Side-chain preferences of a minibinder against MraZ

The surface that this binder covers on MraZ, a transcriptional regulator from Chromatiaceae, is built from helices, the loops around them and parts of nearby strands. It presents aliphatic and aromatic side chains along with several charged ones.

Target sequence: MFRGSAYLNLDAKGRFAIPTKQRERLLAVGDTNLILTVDRARCLLLFPVQTWELIERDLAALPAFDDAARSVQRLYLGNAEELEMDAQGRVLLPQHLREFAFLDKRIVLVGQGAKFEIWDEQRWKDKTLADLEDHNIGQLAMSSSLGNLKF

The binder is a helical protein of 67 residues, with this starting sequence: SDEGESPENRRDVAAFRLDVARQLAEENIANNPSPKIQRFSKALLRAVEAGDVEEVGRLYRAIFAAQ

Computed backbone of the complex, before any changes:
Amino acid sequence: MFRGSAYLNLDAKGRFAIPTKQRERLLAVGDTNLILTVDRARCLLLFPVQTWELIERDLAALPAFDDAARSVQRLYLGNAEELEMDAQGRVLLPQHLREFAFLDKRIVLVGQGAKFEIWDEQRWKDKTLADLEDHNIGQLAMSSSLGNLKF
Amino acid sequence: SDEGESPENRRDVAAFRLDVARQLAEENIANNPSPKIQRFSKALLRAVEAGDVEEVGRLYRAIFAAQ
């Protein structure tokens, strides 16, 4: 389980090091391959490959004739890229995805259970303030019963 | 279900599914002129916001059946 926020810097090539605790958890389950995609909130989503496989199956099962389903598929599948964590625990963020999320040097890696979000630091601070003003922050914890939801 | 799937993984996948349902509803409300799809999509959005898992699944499937 990944939780908490890590304030990090991208290097000149667009790499950052996954913090040691999160890296150890990934290695313990044998996952050095990750999937990077985007979110409408203009952040990046970083998944261990085994979590992504469940999501990819769901997205691929959406009816392709439906315009809304195609839009969702384009967003998540169309922007998905496989990344590999290097020997120093670093991942390289492709430039076009860094541009999508408005990433500069300072980023925040946010643990979100079985995945991470990657935010521009200033935008994360702004998002966190907005979420505190929205009293529904706890709704994600209530969705534990959604494990039975099938698409 | 997968025996190796952790409780955190199930919750995270479920949260992602909920967000997908929200996005589908919002896209349909914005772009699909069908009165039936409008009604179902608005109901779906309300069900997502209420955390009503059974209603989300029902409305999700009803929207695709109505296309």
């Amino acid at each position: 389980m990944f939780r908490g926020s890590a304030y990090l810097n991208l290097d000149a090539k667009g790499r950052f090091a996954i913090p040691t605790k999160q890296r150890e958890r990934l290695l313990a389950v044998g996952d050095t391959n990750l999937i990077l995609t985007v979110d409408r909130a203009r952040c990046l989503l970083l998944f261990p490959v085994q979590t992504w496989e469940l999501i990819e199956r769901d997205l691929a099962a959406l009816p392709a004739f439906d315009d809304a389903a195609r839009s969702v598929q384009r967003l998540y599948l169309g922007n998905a890229e496989e990344l590999e964590m290097d020997a120093q625990g670093r991942v390289l963020l492709p430039q076009h995805l860094r541009e999508f999320a408005f990433l500069d040097k300072r980023i925040v890696l946010v643990g979100q259970g079985a995945k991470f979000e990657i935010w521009d630091e200033q935008r994360w601070k702004d998002k966190t303030l907005a979420d505190l003003e929205d009293h529904n922050i706890g709704q994600l914890a209530m969705s534990s019963s959604l494990g039975n939801l099938k698409f | 279900s997968d025996e190796g799937e952790s409780p955190e993984n199930r919750r995270d996948v479920a949260a992602f599914r909920l967000d997908v349902a929200r996005q589908l509803a919002e896209e349909n409300i914005a772009n699909n002129p069908s009165p039936k799809i409008q009604r179902f999509s608005k109901a779906l959005l309300r069900a997502v916001e209420a955390g009503d898992v059974e209603e989300v699944g029902r409305l999700y499937r009803a929207i695709f059946a109505a296309q």

All structures and outcomes here are computed predictions, and none comes from an experiment. Each design is made from, and compared with, the best one so far, called the reference. Changes are always in the binder, and target residues are marked as such.

Consider D12→G, which is predicted to improve binding. In the binder's first helix, D12 rests against target A114, whereas glycine only grazes it. The gain comes with less contact, which suggests that a carboxylate is crowded or poorly solvated beside this target loop. This design becomes the reference.

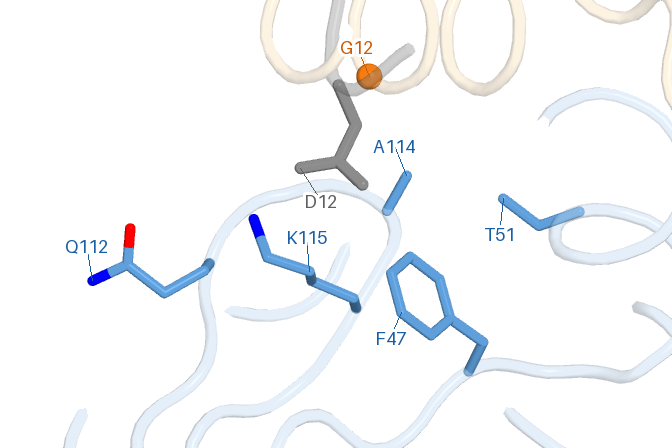
D12→G near target F47, T51, A114 and K115, with the old side chain in gray, the new one in orange and target residues in blue. Each close-up shows one of several predicted models, with close polar atoms joined by dashes; the text follows the consensus of the predictions, so the two can differ.

The binder is altered by R11→P, and its modelled grip loosens. R11 has no lasting contact with the target. Proline reaches target M1, but the binder shifts, separating its E8 from target M1 and its V13 from target L54. Proline lacks a backbone NH and may distort the first helix. The change is dropped.

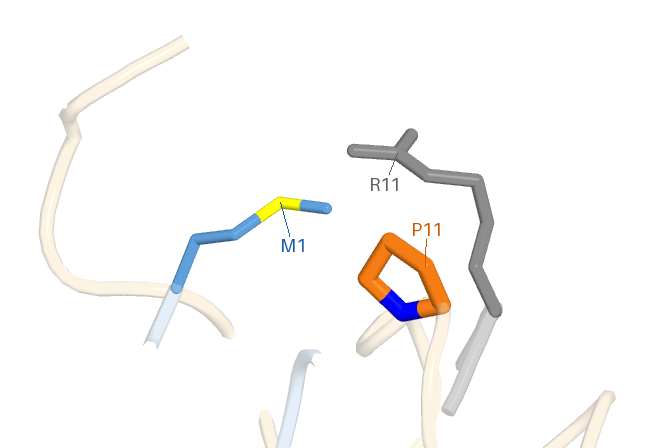
R11→P beside target M1.

By prediction, V13→E is a large loss for binding. V13, in the first helix, lies against target L54, and with glutamate the binder cannot be placed reliably. A charge on this hydrophobic surface is the likely cause. V13 stays.

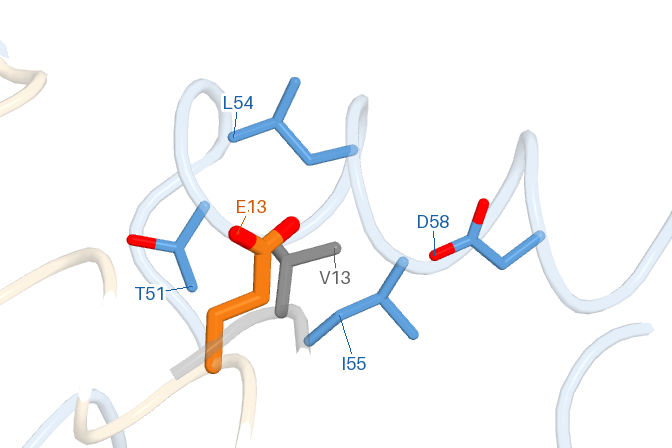
V13→E with target T51, L54, I55 and D58.

The S1→H/G12→I/V20→M design is expected to bind far less strongly. No dependable complex emerges. In the reference, S1 has no steady partner, G12 skims target A114, and V20 lightly meets target L59, V72 and Y76. Extra bulk at 12 or 20 could hold the first helix off the target, though the effects cannot be separated. None of the changes is kept.

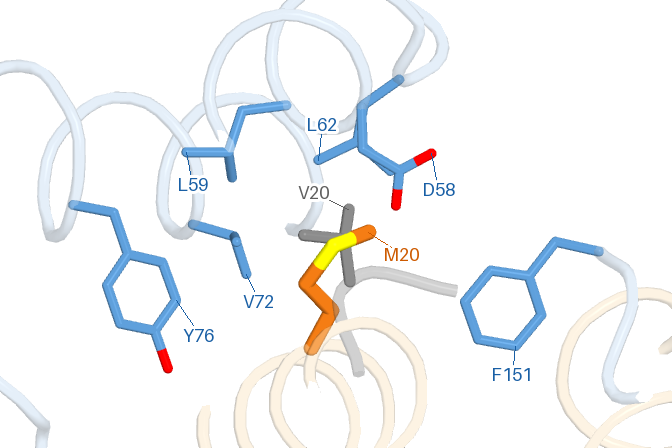
V20→M among target L59, L62, V72 and Y76.

Consider N28→M, which leaves predicted binding about the same. Late in the first helix, N28 brushes target A68, while methionine settles against target D66. The binder shifts, bringing its I37 onto target F65 but parting its L24 from target V72 and its E26 from target R40. Such gains and losses may cancel, and the reference stands.

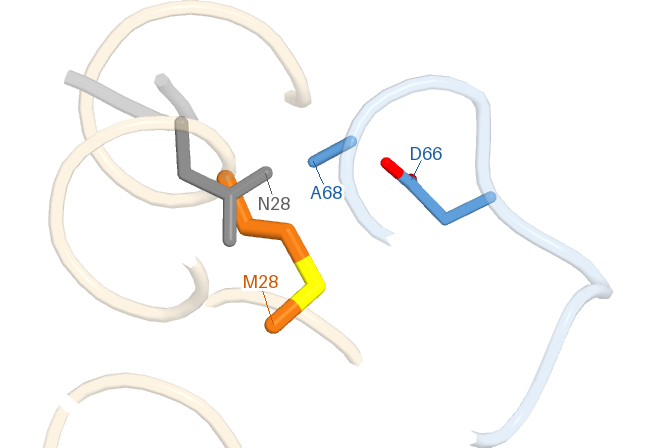
N28→M near target D66 and A68.

With E3→P, the binder's computed grip stays much as it was. Neither residue in this N-terminal loop holds a contact with the target. Binder V13 picks up target I55, with no evident benefit. The change is not carried forward.

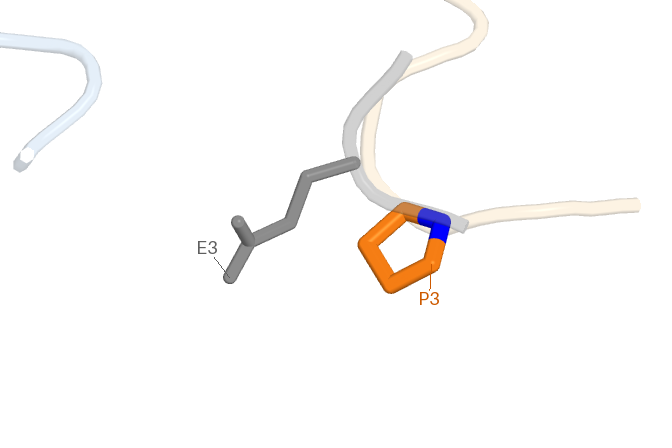
E3→P, with the old binder laid onto the new pose and no target residue near enough to draw.

As modelled, E5→V/N9→T/N28→D is a gain for binding. In the N-terminal loop, valine covers target L54, where E5 has no stable contact in the reference. T9 packs against target T51 in place of the hydrogen bond from N9. The binder shifts so that V13 meets target I55 and L24 meets target L62. D28, however, sits near the like charge of target D66, which loses its hydrogen bond to binder Q67. Better nonpolar packing plausibly outweighs this, but no single change can be credited. All three enter the reference.

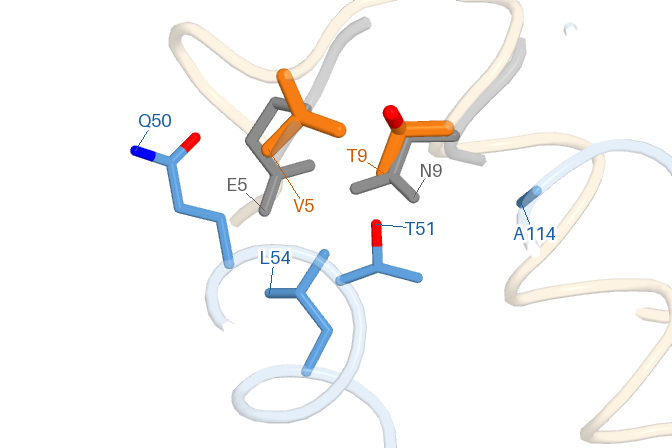
N9→T and E5→V with target Q50, T51, L54 and A114.

The Q23→R design is predicted to bind less strongly. Q23, in the first helix, lies against target R40 and Y76 and hydrogen-bonds to the tyrosine. Arginine gives up the tyrosine and puts a positive charge beside target R40, and both probably cost something. Q23 is retained.

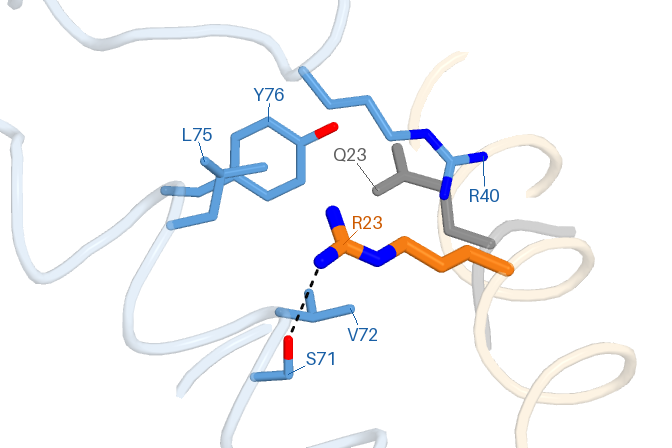
Q23→R near target R40, V72 and Y76.

Consider V5→T/Q23→E/Q67→L, which worsens computed binding. Threonine keeps only a faint contact with target L54, and the C-terminal leucine rests on target F65 as glutamine does. E23 forms a salt bridge with target R40 and keeps the hydrogen bond to target Y76, but no longer packs against the ring. The salt bridge apparently fails to repay the lost packing, although the blame cannot be assigned to one change. The reference is unchanged.

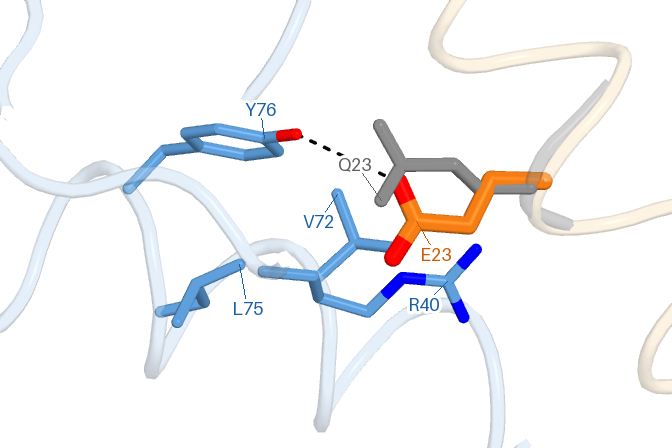
Q23→E with target R40, V72, L75 and Y76.

The binder is altered by F16→I, and its predicted hold weakens greatly. F16 extends from the first helix into a pocket of target L45, F47, I55 and Y76. Isoleucine keeps target F47 and I55 and adds K115, but loses L45 and Y76. A shorter, branched side chain seems unable to fill the space that the ring occupies. F16 stays.

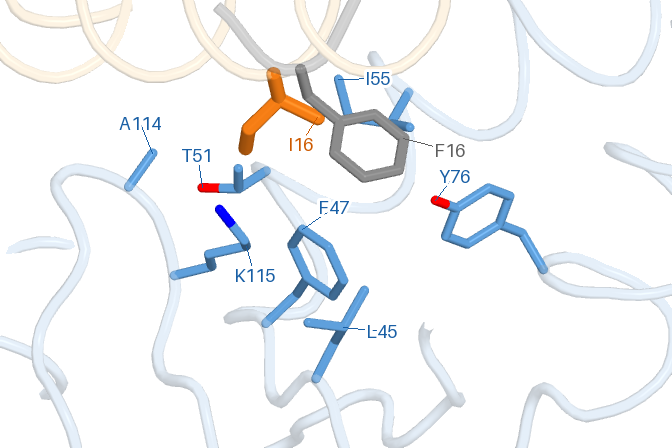
F16→I among target L45, F47, I55, Y76 and K115.

R17→P is a large predicted loss for binding. R17 forms a salt bridge with target D58, and the proline design has no trustworthy bound position. Proline removes the charge pair and probably disrupts the middle of the first helix, so either effect could be responsible. It is not kept.

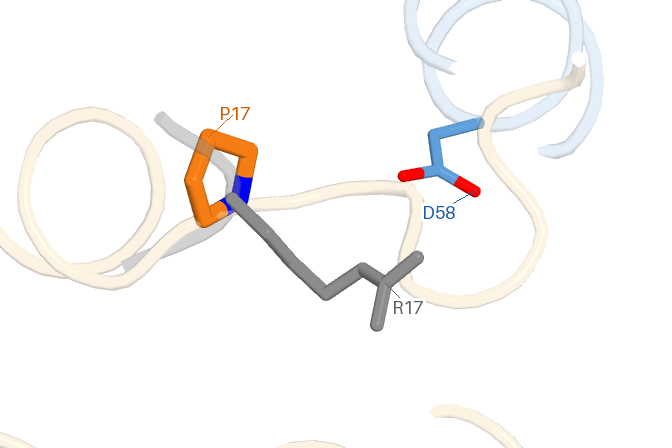
R17→P beside target D58, with the variant laid onto the earlier design's pose.

The G12→A/F16→I/V20→A design is expected to bind much more weakly. Its placement on the target is uncertain. F16→I is already costly alone, and alanine at 20 presumably gives up the packing of valine on target L59. The effect of an added methyl near target A114 cannot be isolated. All three changes are dropped.

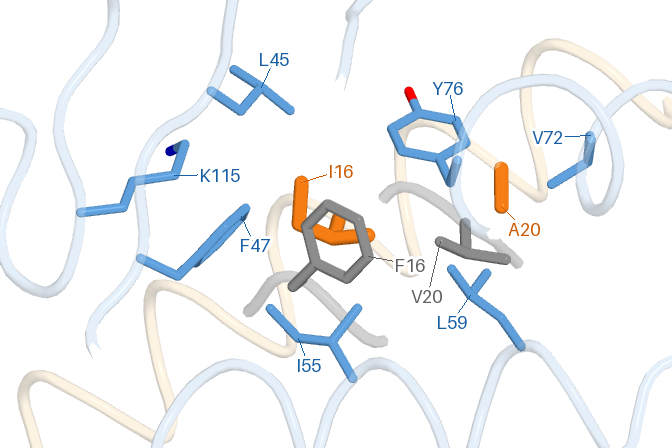
F16→I and V20→A with target F47, I55, L59, V72 and Y76.

Consider V20→I/Q23→E/S34→D, which is modelled to worsen binding. I20 reaches past target L59 to V72 and Y76, and loop position 34 has no steady contact before or after. E23 keeps its hold on target Y76 and pairs with target R40, but also approaches the negative target D39. Repulsion there or crowding at 20 could explain why added contacts bring no benefit. The reference stands.

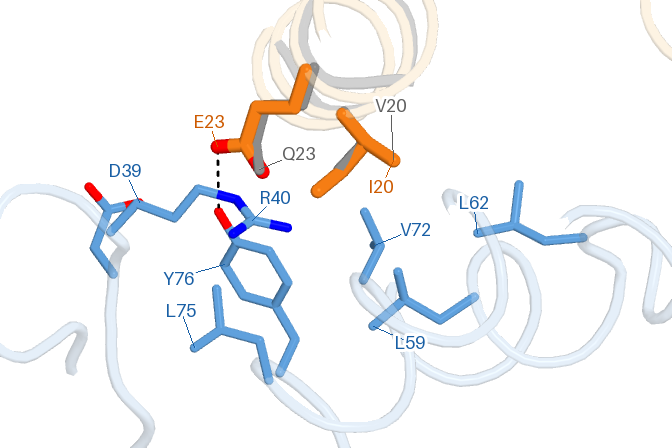
Q23→E and V20→I near target D39, R40, L59, V72 and Y76.

With F64→K, the binder's computed grip tightens. In the third helix, F64 makes only glancing contact with target A61. Lysine donates a hydrogen bond to that residue's backbone and lies along target P63. A flexible chain with a polar tip appears to suit this loop better than a poorly engaged ring. Elsewhere, binder D2 gains a salt bridge with target R57, and binder L24 trades target L62 and V72 for P63. K64 joins the reference.

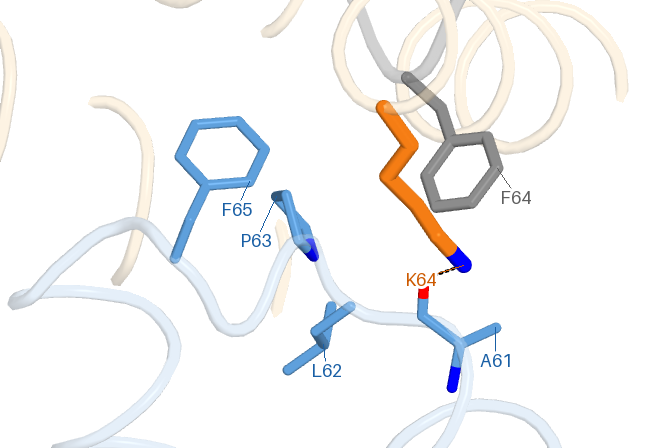
F64→K beside target A61, L62, P63 and F65.

By prediction, Q23→I is a heavy loss for binding. Isoleucine packs against target R40, V72 and Y76, but cannot make the hydrogen bonds that glutamine offers to target R40 and Y76. Binder V13 and V20 also lose target I55 and L59, respectively, while some other contacts form. Covering polar groups without giving them a partner is a likely penalty. Q23 stays.

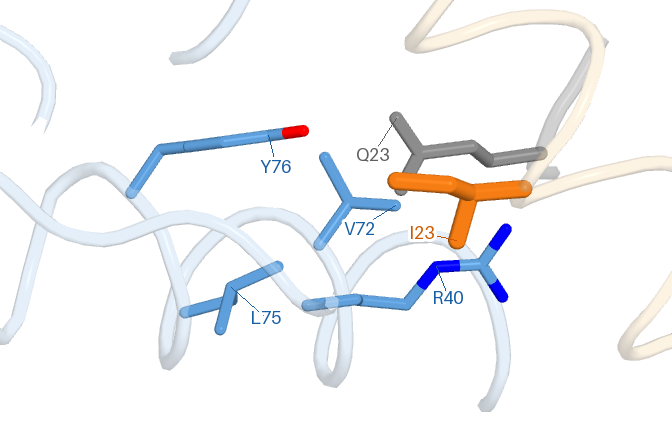
Q23→I with target R40, V72, L75 and Y76.

The Y60→L design is predicted to bind far less strongly. Y60, in the third helix, covers target L62 and P63, whereas leucine scarcely reaches the proline. Binder L24 also leaves target P63, and binder V20 leaves target Y76. The long aromatic side chain may therefore help to seat both helices. The change is dropped.

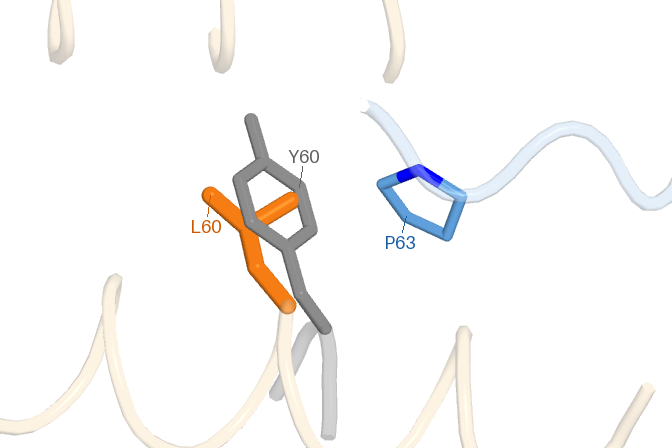
Y60→L near target P63, with the old binder laid onto the new pose.

Consider G12→S/F16→H/E27→D, which sharply worsens expected binding. No reliable complex is obtained. Serine adds bulk near target A114, histidine brings a smaller, polar ring to the hydrophobic pocket, and aspartate shortens a side chain that rests on target A68. Position 16 is a reasonable suspect given F16→I, but the others may contribute. None is kept.

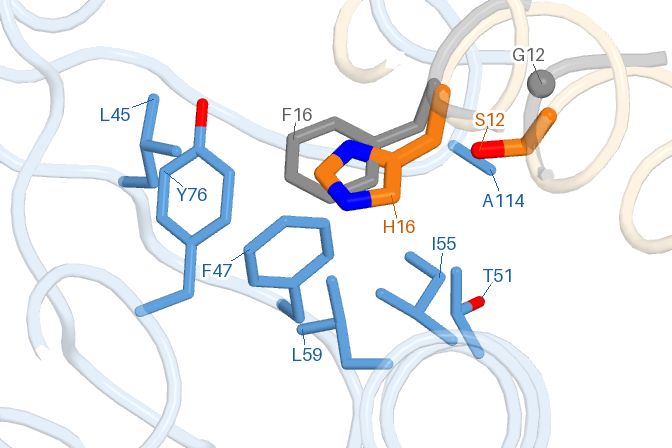
F16→H and G12→S among target L45, F47, I55, Y76 and A114.

The binder is altered by L24→I, and its modelled hold strengthens. Both residues contact target A68 and A69 from the first helix, but isoleucine exchanges target P63 for L62 and V72. The two side chains are the same size, so the gain probably comes from shape, with branching nearer the backbone fitting this hollow better. This design becomes the reference.

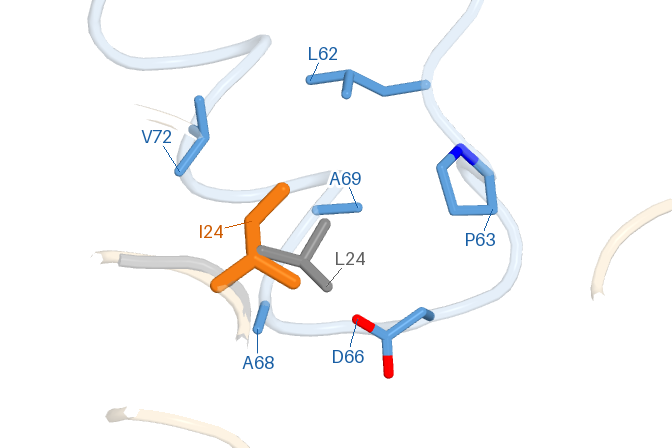
L24→I with target L62, P63, A68, A69 and V72.

As computed, V20→E is a large loss for binding. V20 now nestles among target L59, L62, V72 and Y76. Glutamate only skirts target D58, L59 and V72. It gives up the packing and probably pays for bringing a charge to a nonpolar site with an acidic neighbour. V20 stays.

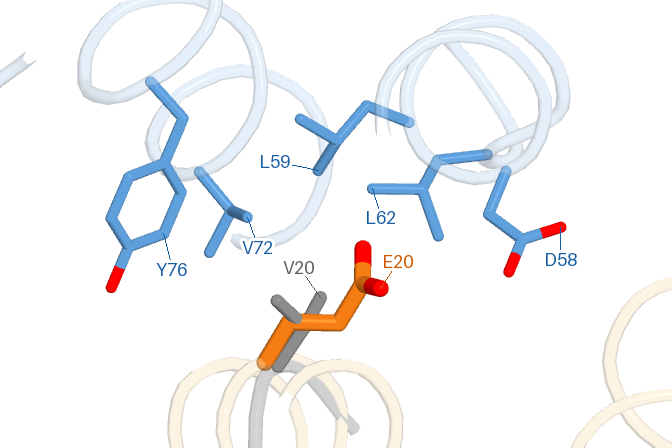
V20→E among target D58, L59, L62, V72 and Y76.

The best design overall carries E5→V/N9→T/D12→G/L24→I/N28→D/F64→K. It is predicted to bind far better than the start, and its interface is modelled with confidence.

Final sequence: SDEGVSPETRRGVAAFRLDVARQIAEEDIANNPSPKIQRFSKALLRAVEAGDVEEVGRLYRAIKAAQ

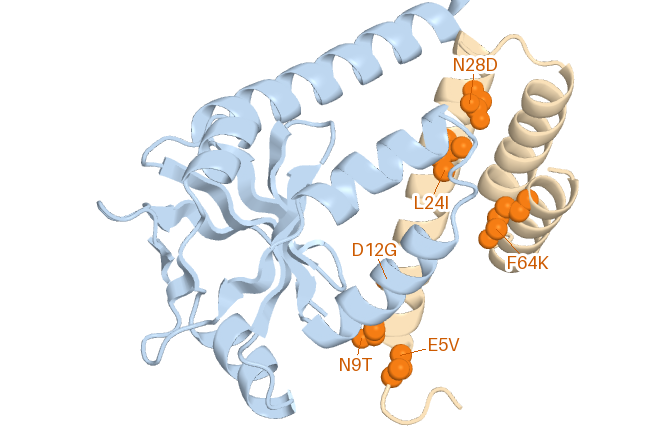
The whole final complex, with the target in pale blue, the binder in pale orange and side chains that differ from the start as orange spheres.

The predictions favor a first helix with a closely fitted nonpolar face: V13 on target L54 and I55, F16 against target F47, I55 and Y76, V20 among target L59, L62 and V72, and I24 against target L62, A68, A69 and V72. Glycine is preferred to aspartate at 12. Along the polar edge, they favor a neutral, hydrogen-bonding Q23 beside target R40 and Y76, and retain R17 opposite target D58. From the third helix, an aromatic Y60 and a backbone-bonding K64 suit the target stretch from A61 to P63. V5, T9 and D28 are supported only as a group.

The predictions argue against glutamate at 13 or 20, proline at 11 or 17 in the first helix, smaller aliphatic residues in place of the rings at 16 and 60, and arginine or isoleucine at 23. Glutamate at 23 and larger residues at 12 or 20, such as isoleucine or methionine, also warrant caution, though they appear only alongside other changes.